# Mutating a nanobody against a ribosomal subunit interface protein

The surface this nanobody covered was mostly helical: one face of a helix and the turn after it, with part of a second helix on one side and the N-terminal region on the other. The target was a ribosomal subunit interface protein from Paracoccaceae, possibly just one domain of it.

Target sequence: MQKRRDDMQFQMNTGSDIHGDRHLVDDAEKIVTAALGHLAHRLSRLEVHLADVNGAKGGADDIRCTIEARPEGMKPLAVTHSDANAKAAMHGAAKKLRTLLDSEFGKLARR

Starting nanobody: EVQLVESGGGLVQTGGSLRLSCTASGSISNFHYMGWYRQVPGTQYELVAGINIFGDIDYEDSVKGRFTISRDNAKNTLYLQMNSLKPEDTGMYYCAGIKSLRGPDSWGQGTQVTVSS

Predicted structure:
Amino acid sequence: MQKRRDDMQFQMNTGSDIHGDRHLVDDAEKIVTAALGHLAHRLSRLEVHLADVNGAKGGADDIRCTIEARPEGMKPLAVTHSDANAKAAMHGAAKKLRTLLDSEFGKLARR
Amino acid sequence: EVQLVESGGGLVQTGGSLRLSCTASGSISNFHYMGWYRQVPGTQYELVAGINIFGDIDYEDSVKGRFTISRDNAKNTLYLQMNSLKPEDTGMYYCAGIKSLRGPDSWGQGTQVTVSS
């Protein structure tokens, strides 16, 4: 009845300016799992990309998070969110991804 | 392995109320998402209500305003308060928890909810 998720691929990549330690990877999985909930069962692949996009001009440190997701039987989807730190950027991107998946799966269910 | 046990189902008339409980054998704080799912025989499971570790809540459209999900981490219990019940709410209700994207989910055995006309 319950499909195993051992074939789900989760990957995290960081840009050269971000130290991708174990705590950051754990945070990414926690944040994304919490945001997607049961919709995670409908994905075969999920990638989280973090990059520091604040340039040489100073100002606030900006971290960009891009999440790419592959729903089973659908084209890959991607969302992007930037925020002051990695955790906030991941939260924002995960919320955008959830909204996008709700919309796409809702369109299919209504047909 | 954390085991989940549902209780609180039963037979109730249209317009009535029920409160479902899902008691875990261990800490529920490790579940990044928990939810109540229901199935009418011959249909697929559907999410009724869910709550994540950050307190964000999802409701199926047909139950919004009538059902309330809540979590008590100290008692390791997830609740579903169901008010203004309708015959279409009839089904087997399951509690489930998700710890990780790549591991199996935890599921209870279910509790029957039957709403008579």
């Amino acid at each position: 009845m319950q499909k195993r998720r051992d074939d789900m691929q989760f990957q995290m990549n960081t840009g050269s300016d971000i130290h991708g330690d174990r705590h950051l990877v754990d945070d990414a999985e926690k944040i994304v799992t919490a945001a997607l909930g049961h919709l995670a069962h409908r994905l075969s692949r999920l990638e989280v990309h973090l990059a520091d996009v604040n340039g040489a001009k100073g100002g606030a440190d900006d971290i960009r998070c891009t999440i790419e997701a592959r729903p089973e039987g659908m084209k890959p989807l991607a969302v992007t969110h930037s925020d002051a730190n990695a955790k906030a950027a991941m939260h924002g991107a995960a919320k955008k991804l959830r909204t996008l998946l709700d919309s796409e799966f809702g369109k299919l269910a209504r047909r | 392995e954390v085991q989940l046990v549902e209780s609180g189902g039963g037979l109730v008339q249209t317009g009535g109320s029920l409160r479902l409980s899902c008691t875990a054998s261990g800490s529920i704080s490790n579940f990044h998402y928990m939810g109540w799912y229901r199935q009418v025989p011959g249909t697929q499971y559907e999410l009724v209500a869910g709550i994540n570790i950050f307190g964000d809540i999802d409701y199926e459209d047909s139950v919004k305003g009538r059902f309330t999900i809540s979590r008590d981490n100290a008692k390791n219990t997830l609740y579903l308060q169901m008010n203004s019940l309708k015959p279409e709410d009839t089904g087997m209700y399951y509690c489930a928890g998700i710890k990780s994207l790549r591991g199996p989910d935890s599921w209870g055995q279910g509790t029957q909810v039957t709403v008579s006309s």

Every structure and binding outcome here came from computation, and none from experiment. Numbering runs sequentially along each chain, without an antibody scheme.

At the start, CDR1 and CDR2 lay over target residues K30 to G37, with CDR2 also reaching H91 and R98. CDR3 met target F10, E29, T33 and H41, and the framework covered H38. Each mutant below was made from the best design so far and compared with it.

## Y33→W

On a quick pass, Y33→W in CDR1 seemed neutral for predicted binding. The tyrosine had rested on target G37, where the lack of a side chain leaves room for a flat ring. Tryptophan kept that contact and added target H38, but binder H32 lost target A34 and binder Y37 lost H38. The gain and losses may have cancelled, and tyrosine stayed.

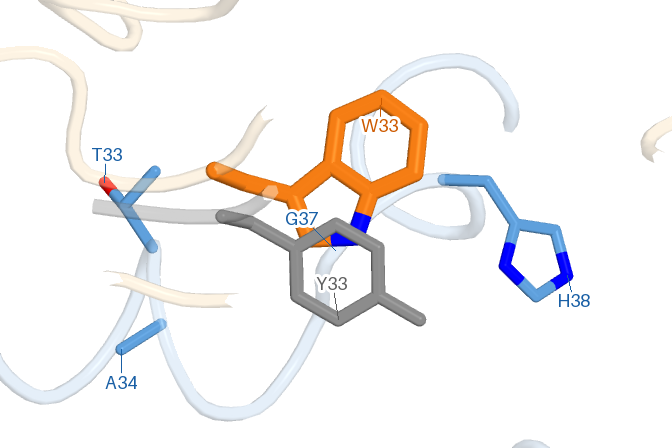
Y33→W near target T33, A34, G37 and H38, with the old side chain in gray, the new one in orange and target residues in blue. Throughout, dashed lines are the polar contacts of just the one model drawn; the text counts only contacts that most of the models share.

## L101→T

What L101→T did to predicted binding was weaken it. This CDR3 leucine had nestled against target F10, E29 and T33, with a backbone hydrogen bond to E29. Threonine touched target M8 and hydrogen-bonded to E29 and, through backbone, R5, but lost F10 and T33. Polar bonds were apparently a poor trade for buried hydrocarbon, so leucine was retained.

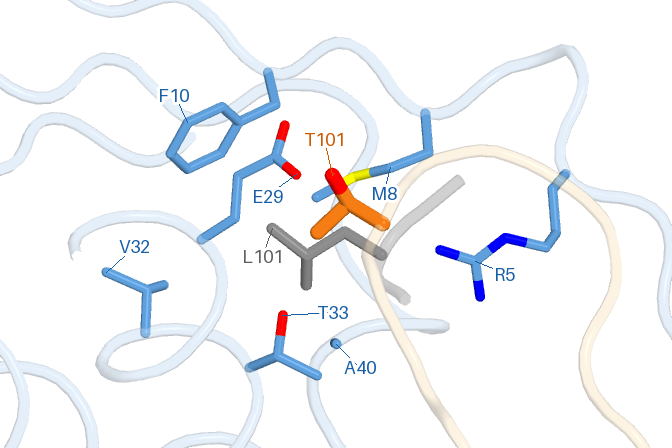
L101→T among target R5, M8, F10, E29, V32, T33 and A40.

## R102→D

With R102→D in CDR3, the complex was predicted to form far less readily. Arginine had lain against target F10 and made a salt bridge with E29. The mutant could not be placed reliably, so its contacts were unknown. A short acidic side chain would plausibly miss F10 and repel E29. The mutation was dropped.

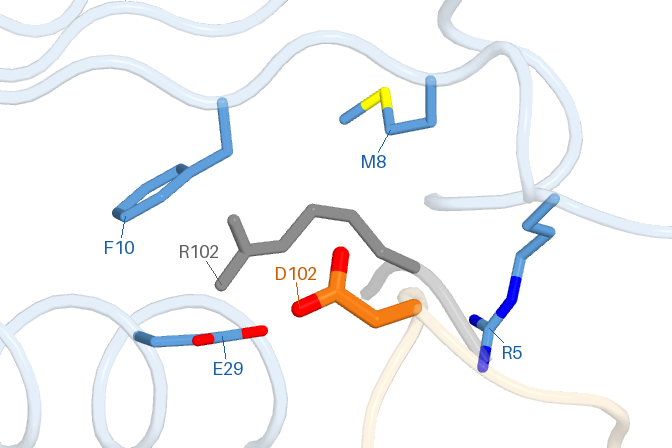
R102→D laid onto the earlier design's pose, near target R5, M8, F10 and E29.

## H32→N

Judged against the best design so far, H32→N in CDR1 improved predicted binding. Asparagine touched the same target residues as histidine had, K30, T33 and A34, while binder F54 lost target I31. A smaller neutral side chain may have sat more comfortably against the helix, though the contacts did not explain the gain. This mutant became the best design so far.

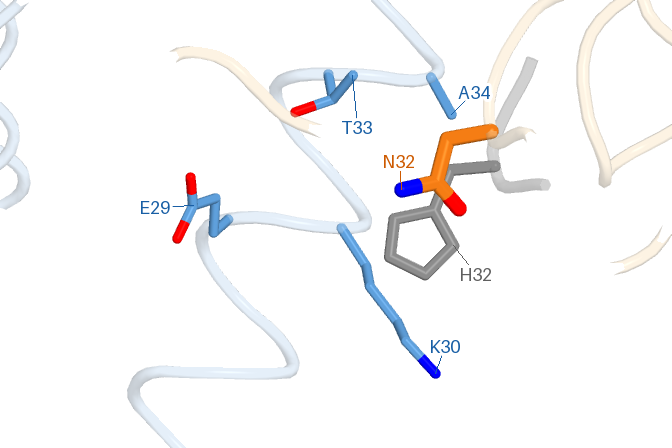
H32→N beside target E29, K30, T33 and A34.

## N32→D

Predicted affinity following N32→D turned out lower. Aspartate kept target K30 and T33 and even formed a salt bridge with K30, but lost A34. Binder F54 regained target I31, while binder L101 lost its backbone hydrogen bond to E29.

Asparagine and aspartate are nearly the same shape, so charge was the likely problem. An exposed salt bridge often earns little, and the acidic target E29 was close by. N32 stayed.

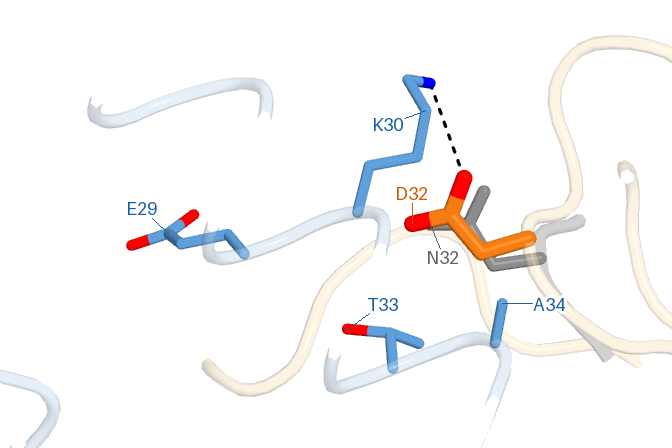
N32→D beside target E29, K30, T33 and A34.

## Y33→R

At a glance, Y33→R seemed to hurt predicted binding badly. In the N32 design, tyrosine lay across target G37 and H38, whereas the arginine mutant gave no trustworthy arrangement to inspect. Swapping the ring for a flexible, positive side chain near target R98 may have cost both fit and charge compatibility. It was not kept.

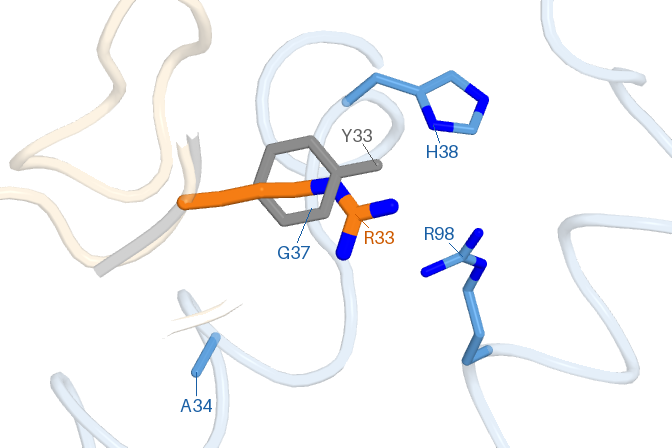
Y33→R laid onto the earlier design's pose, near target A34, G37, H38 and R98.

## G103→S

G103→S left predicted binding about as it was. The CDR3 glycine had no consistent target contact, and serine picked up a backbone hydrogen bond to target R4. Binder F54 regained target I31, while binder L101 lost V32. These exchanges apparently brought no net benefit, so glycine remained.

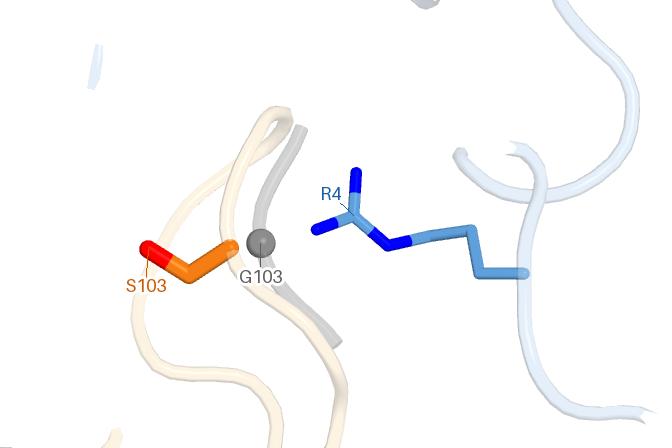
G103→S with target R4.

## N52→L

Once the binder carried N52→L, its complex was expected to form much less readily. This CDR2 asparagine had sat against target A34 and hydrogen-bonded to its backbone. The mutant's position on the target was too uncertain to read. Leucine is similar in size but its side chain cannot make that bond, which suggested that the polar anchor mattered. N52 was kept.

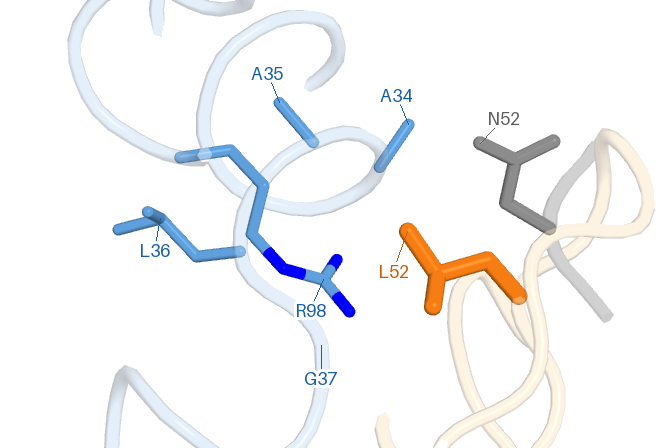
N52→L near target A34, A35, L36, G37 and R98.

## Y59→I

Relative to the best design so far, Y59→I in CDR2 conferred no clear change in predicted binding. Tyrosine had only grazed target K107. Isoleucine made a backbone hydrogen bond to it, and binder F54 regained target I31. Such a bond needs no particular side chain, which may be why this peripheral swap mattered little. It was not carried forward.

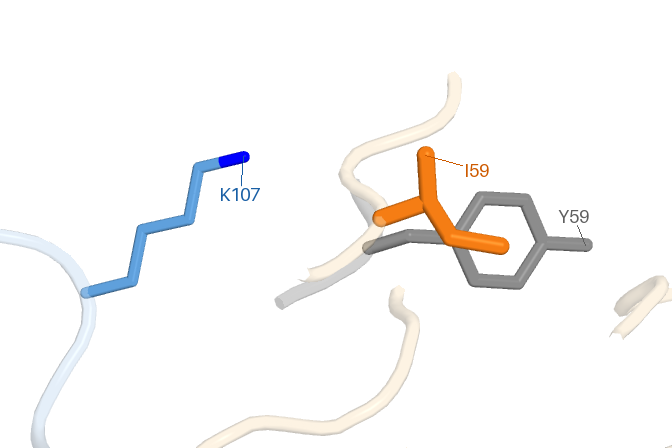
Y59→I with target K107.

## Y33→L

Computed affinity after Y33→L came out far lower. Leucine held on to target G37 but lost H38, and the nanobody shifted on the target. Binder N52 lost its hydrogen bond to the backbone of target A34, and binder I53 lost contact with that alanine too.

New backbone hydrogen bonds from binder S100, L101 and G103 to target R4 did not compensate. Together with the arginine result, this suggested that position 33 needed an aromatic ring, beyond mere hydrophobicity. Tyrosine stayed.

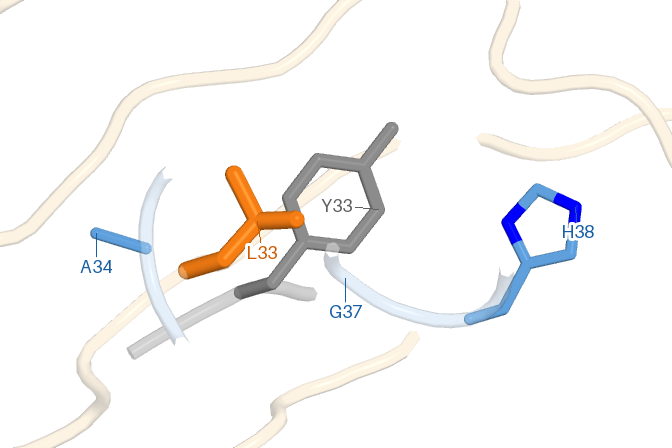
Y33→L near target A34, G37 and H38.

## K99→R

A quick look at K99→R in CDR3 showed essentially the same predicted binding. Both side chains only brushed target T33. Elsewhere, binder I98 gained contact with target G37 and binder D105 formed a salt bridge with R5, without a detectable payoff. The swap preserved charge at a marginal contact, and lysine was retained.

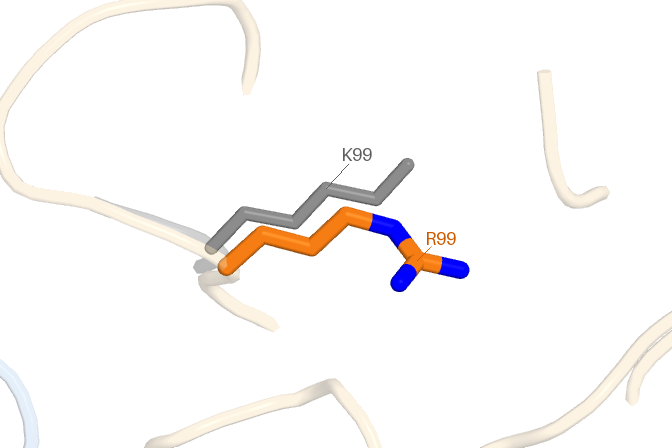
K99→R, with no target residue close enough to be drawn.

## L101→Q

What L101→Q did to modelled binding was weaken it sharply. In the N32 design, leucine was surrounded by target M8, F10, E29, V32, T33 and A40, with a backbone hydrogen bond to E29. Glutamine yielded no dependable model of the complex. As with threonine, the likely cost was putting a polar group into a largely greasy hollow. Leucine stayed.

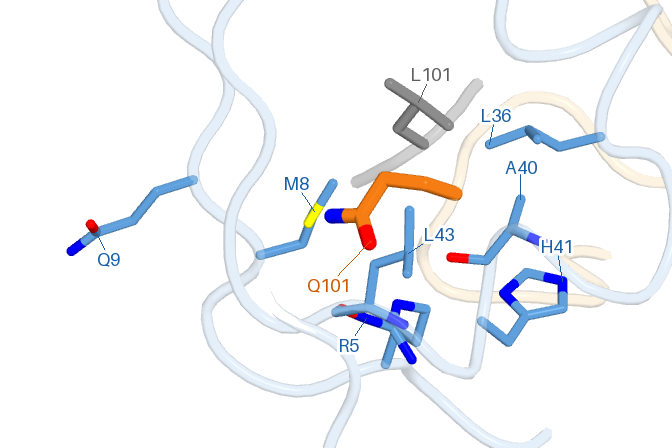
L101→Q laid onto the earlier design's pose, near target R5, M8, Q9, L36, A40, H41 and L43.

## Y33→W with N32 in place

When the N32 design underwent Y33→W, the complex was predicted to form more readily. Tyrosine had covered target G37 and H38, while tryptophan covered G37 and reached R98, whose positive side chain can pair well with an indole ring. Binder Y37 gained a hydrogen bond to target H38, and binder F54 gained K30 and I31. Binder I53 lost target A34, and L101 lost its backbone bond to E29.

The same mutation had been neutral beside H32, so the smaller neighbor may have let the ring settle differently. This mutant, with N32 and W33, became the best design so far.

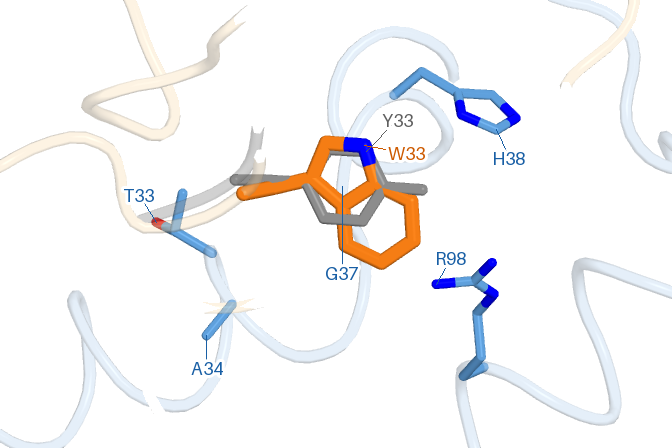
Y33→W near target T33, A34, G37, H38 and R98.

## S100→E

Set against the best design so far, S100→E in CDR3 greatly diminished predicted binding. Glutamate kept serine's backbone hydrogen bond to target R5, but the binder moved. Framework Y37 lost its hydrogen bond and packing with target H38, along with its contact with A109.

Binder W33 picked up target H38, Y45 touched M1 and D56 formed a salt bridge with K95, all without rescuing it. The longer, charged side chain may not have fitted the original arrangement, and serine was kept.

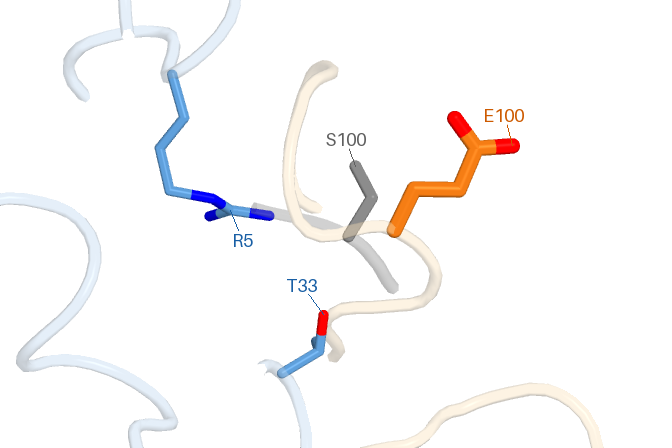
S100→E near target R5 and T33.

## P104→Q

Expected affinity following P104→Q was about unchanged. This CDR3 proline had skimmed target K3 and R5, and glutamine leaned on target Q2 instead. Trading light contacts with the probably mobile N-terminus seemed to matter little, so proline stayed.

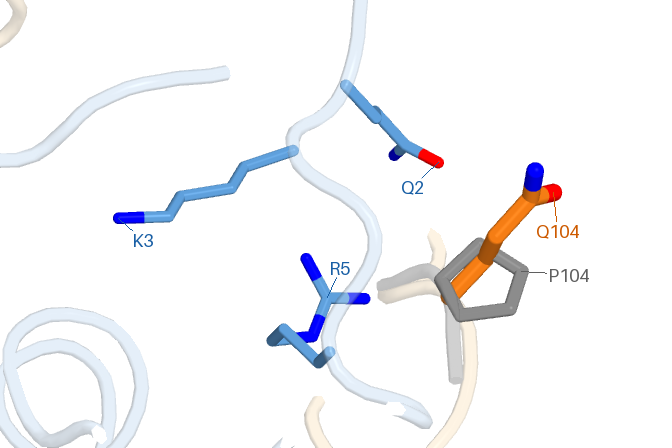
P104→Q near target Q2, K3 and R5.

## P104→E

On a quick pass, P104→E seemed to hurt predicted binding. Glutamate lost proline's faint contact with target K3 and only grazed R5, forming no salt bridge with either. Since the similarly sized glutamine was tolerated, an unpaired charge was a more likely cause than the loss of proline. The mutation was discarded.

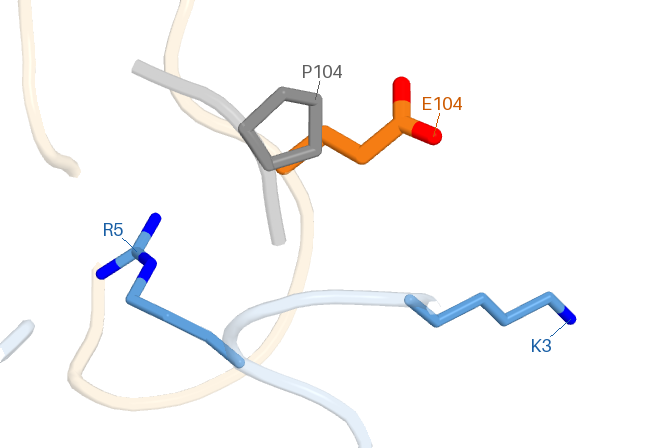
P104→E near target K3 and R5.

## G103→S with N32 and W33 in place

This time, G103→S weakened predicted binding. Glycine had lightly touched target R5, while serine made no lasting contact. Binder W33 gained target H38 and R102 regained its salt bridge with E29, but binder Y37 lost its hydrogen bond to H38 and its packing against H38 and A109.

Those Y37 losses echoed the S100→E mutant. Serine had been harmless before W33, so glycine's flexibility may have mattered more in the newer arrangement. Glycine was retained.

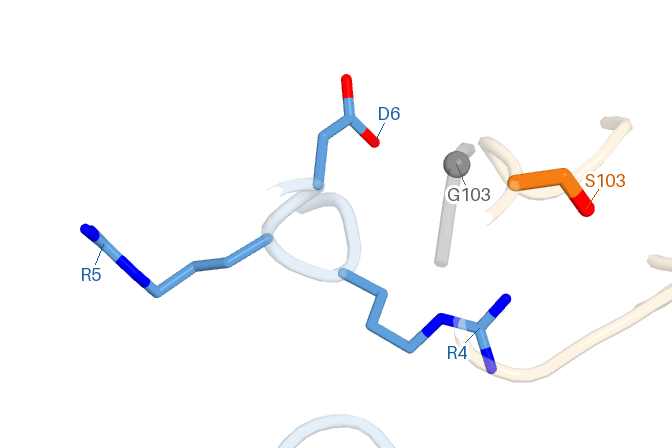
G103→S near target R4, R5 and D6.

## The resulting design

The best design overall carried H32→N and Y33→W. Its predicted binding was far better than that of the starting nanobody, and its interface was modelled with confidence.

Final nanobody: EVQLVESGGGLVQTGGSLRLSCTASGSISNFNWMGWYRQVPGTQYELVAGINIFGDIDYEDSVKGRFTISRDNAKNTLYLQMNSLKPEDTGMYYCAGIKSLRGPDSWGQGTQVTVSS

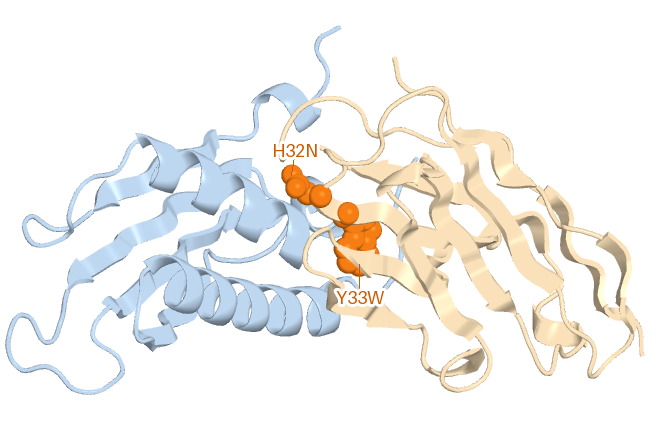
The whole final complex, with the target in pale blue, the binder in pale orange and the side chains that differ from the start as orange spheres.

## What this target wanted from a binder

Along the central helix, the predictions favored a small neutral amide at binder 32, facing target K30, T33 and A34. Position 33 needed an aromatic ring over target G37, best of all tryptophan reaching R98 with N32 beside it. N52 supplied a hydrogen bond to the backbone of target A34.

In CDR3, they favored hydrophobic L101 against target M8, F10, V32 and T33, with small S100 and flexible G103 nearby. Arginine was strongly preferred to aspartate at 102, although in the final model it lay against target M8 without the E29 salt bridge.

Other contacts were never mutated directly. Binder F54 covered target K30, I31, A34 and H91, D58 paired with R98 and K107, and D105 engaged R5 and H41. The framework held the target's C-terminal tail, and binder Y37 bonded to H38, a contact missing from two mutants with weaker predicted binding.

The predictions argued against polar residues at binder 101, leucine or arginine at 33, and leucine at 52. They also disfavored acids at 32, 100, 102 and 104, despite the basic target residues nearby. The swaps at 59 and 99 and glutamine at 104 were tolerated but offered no predicted gain.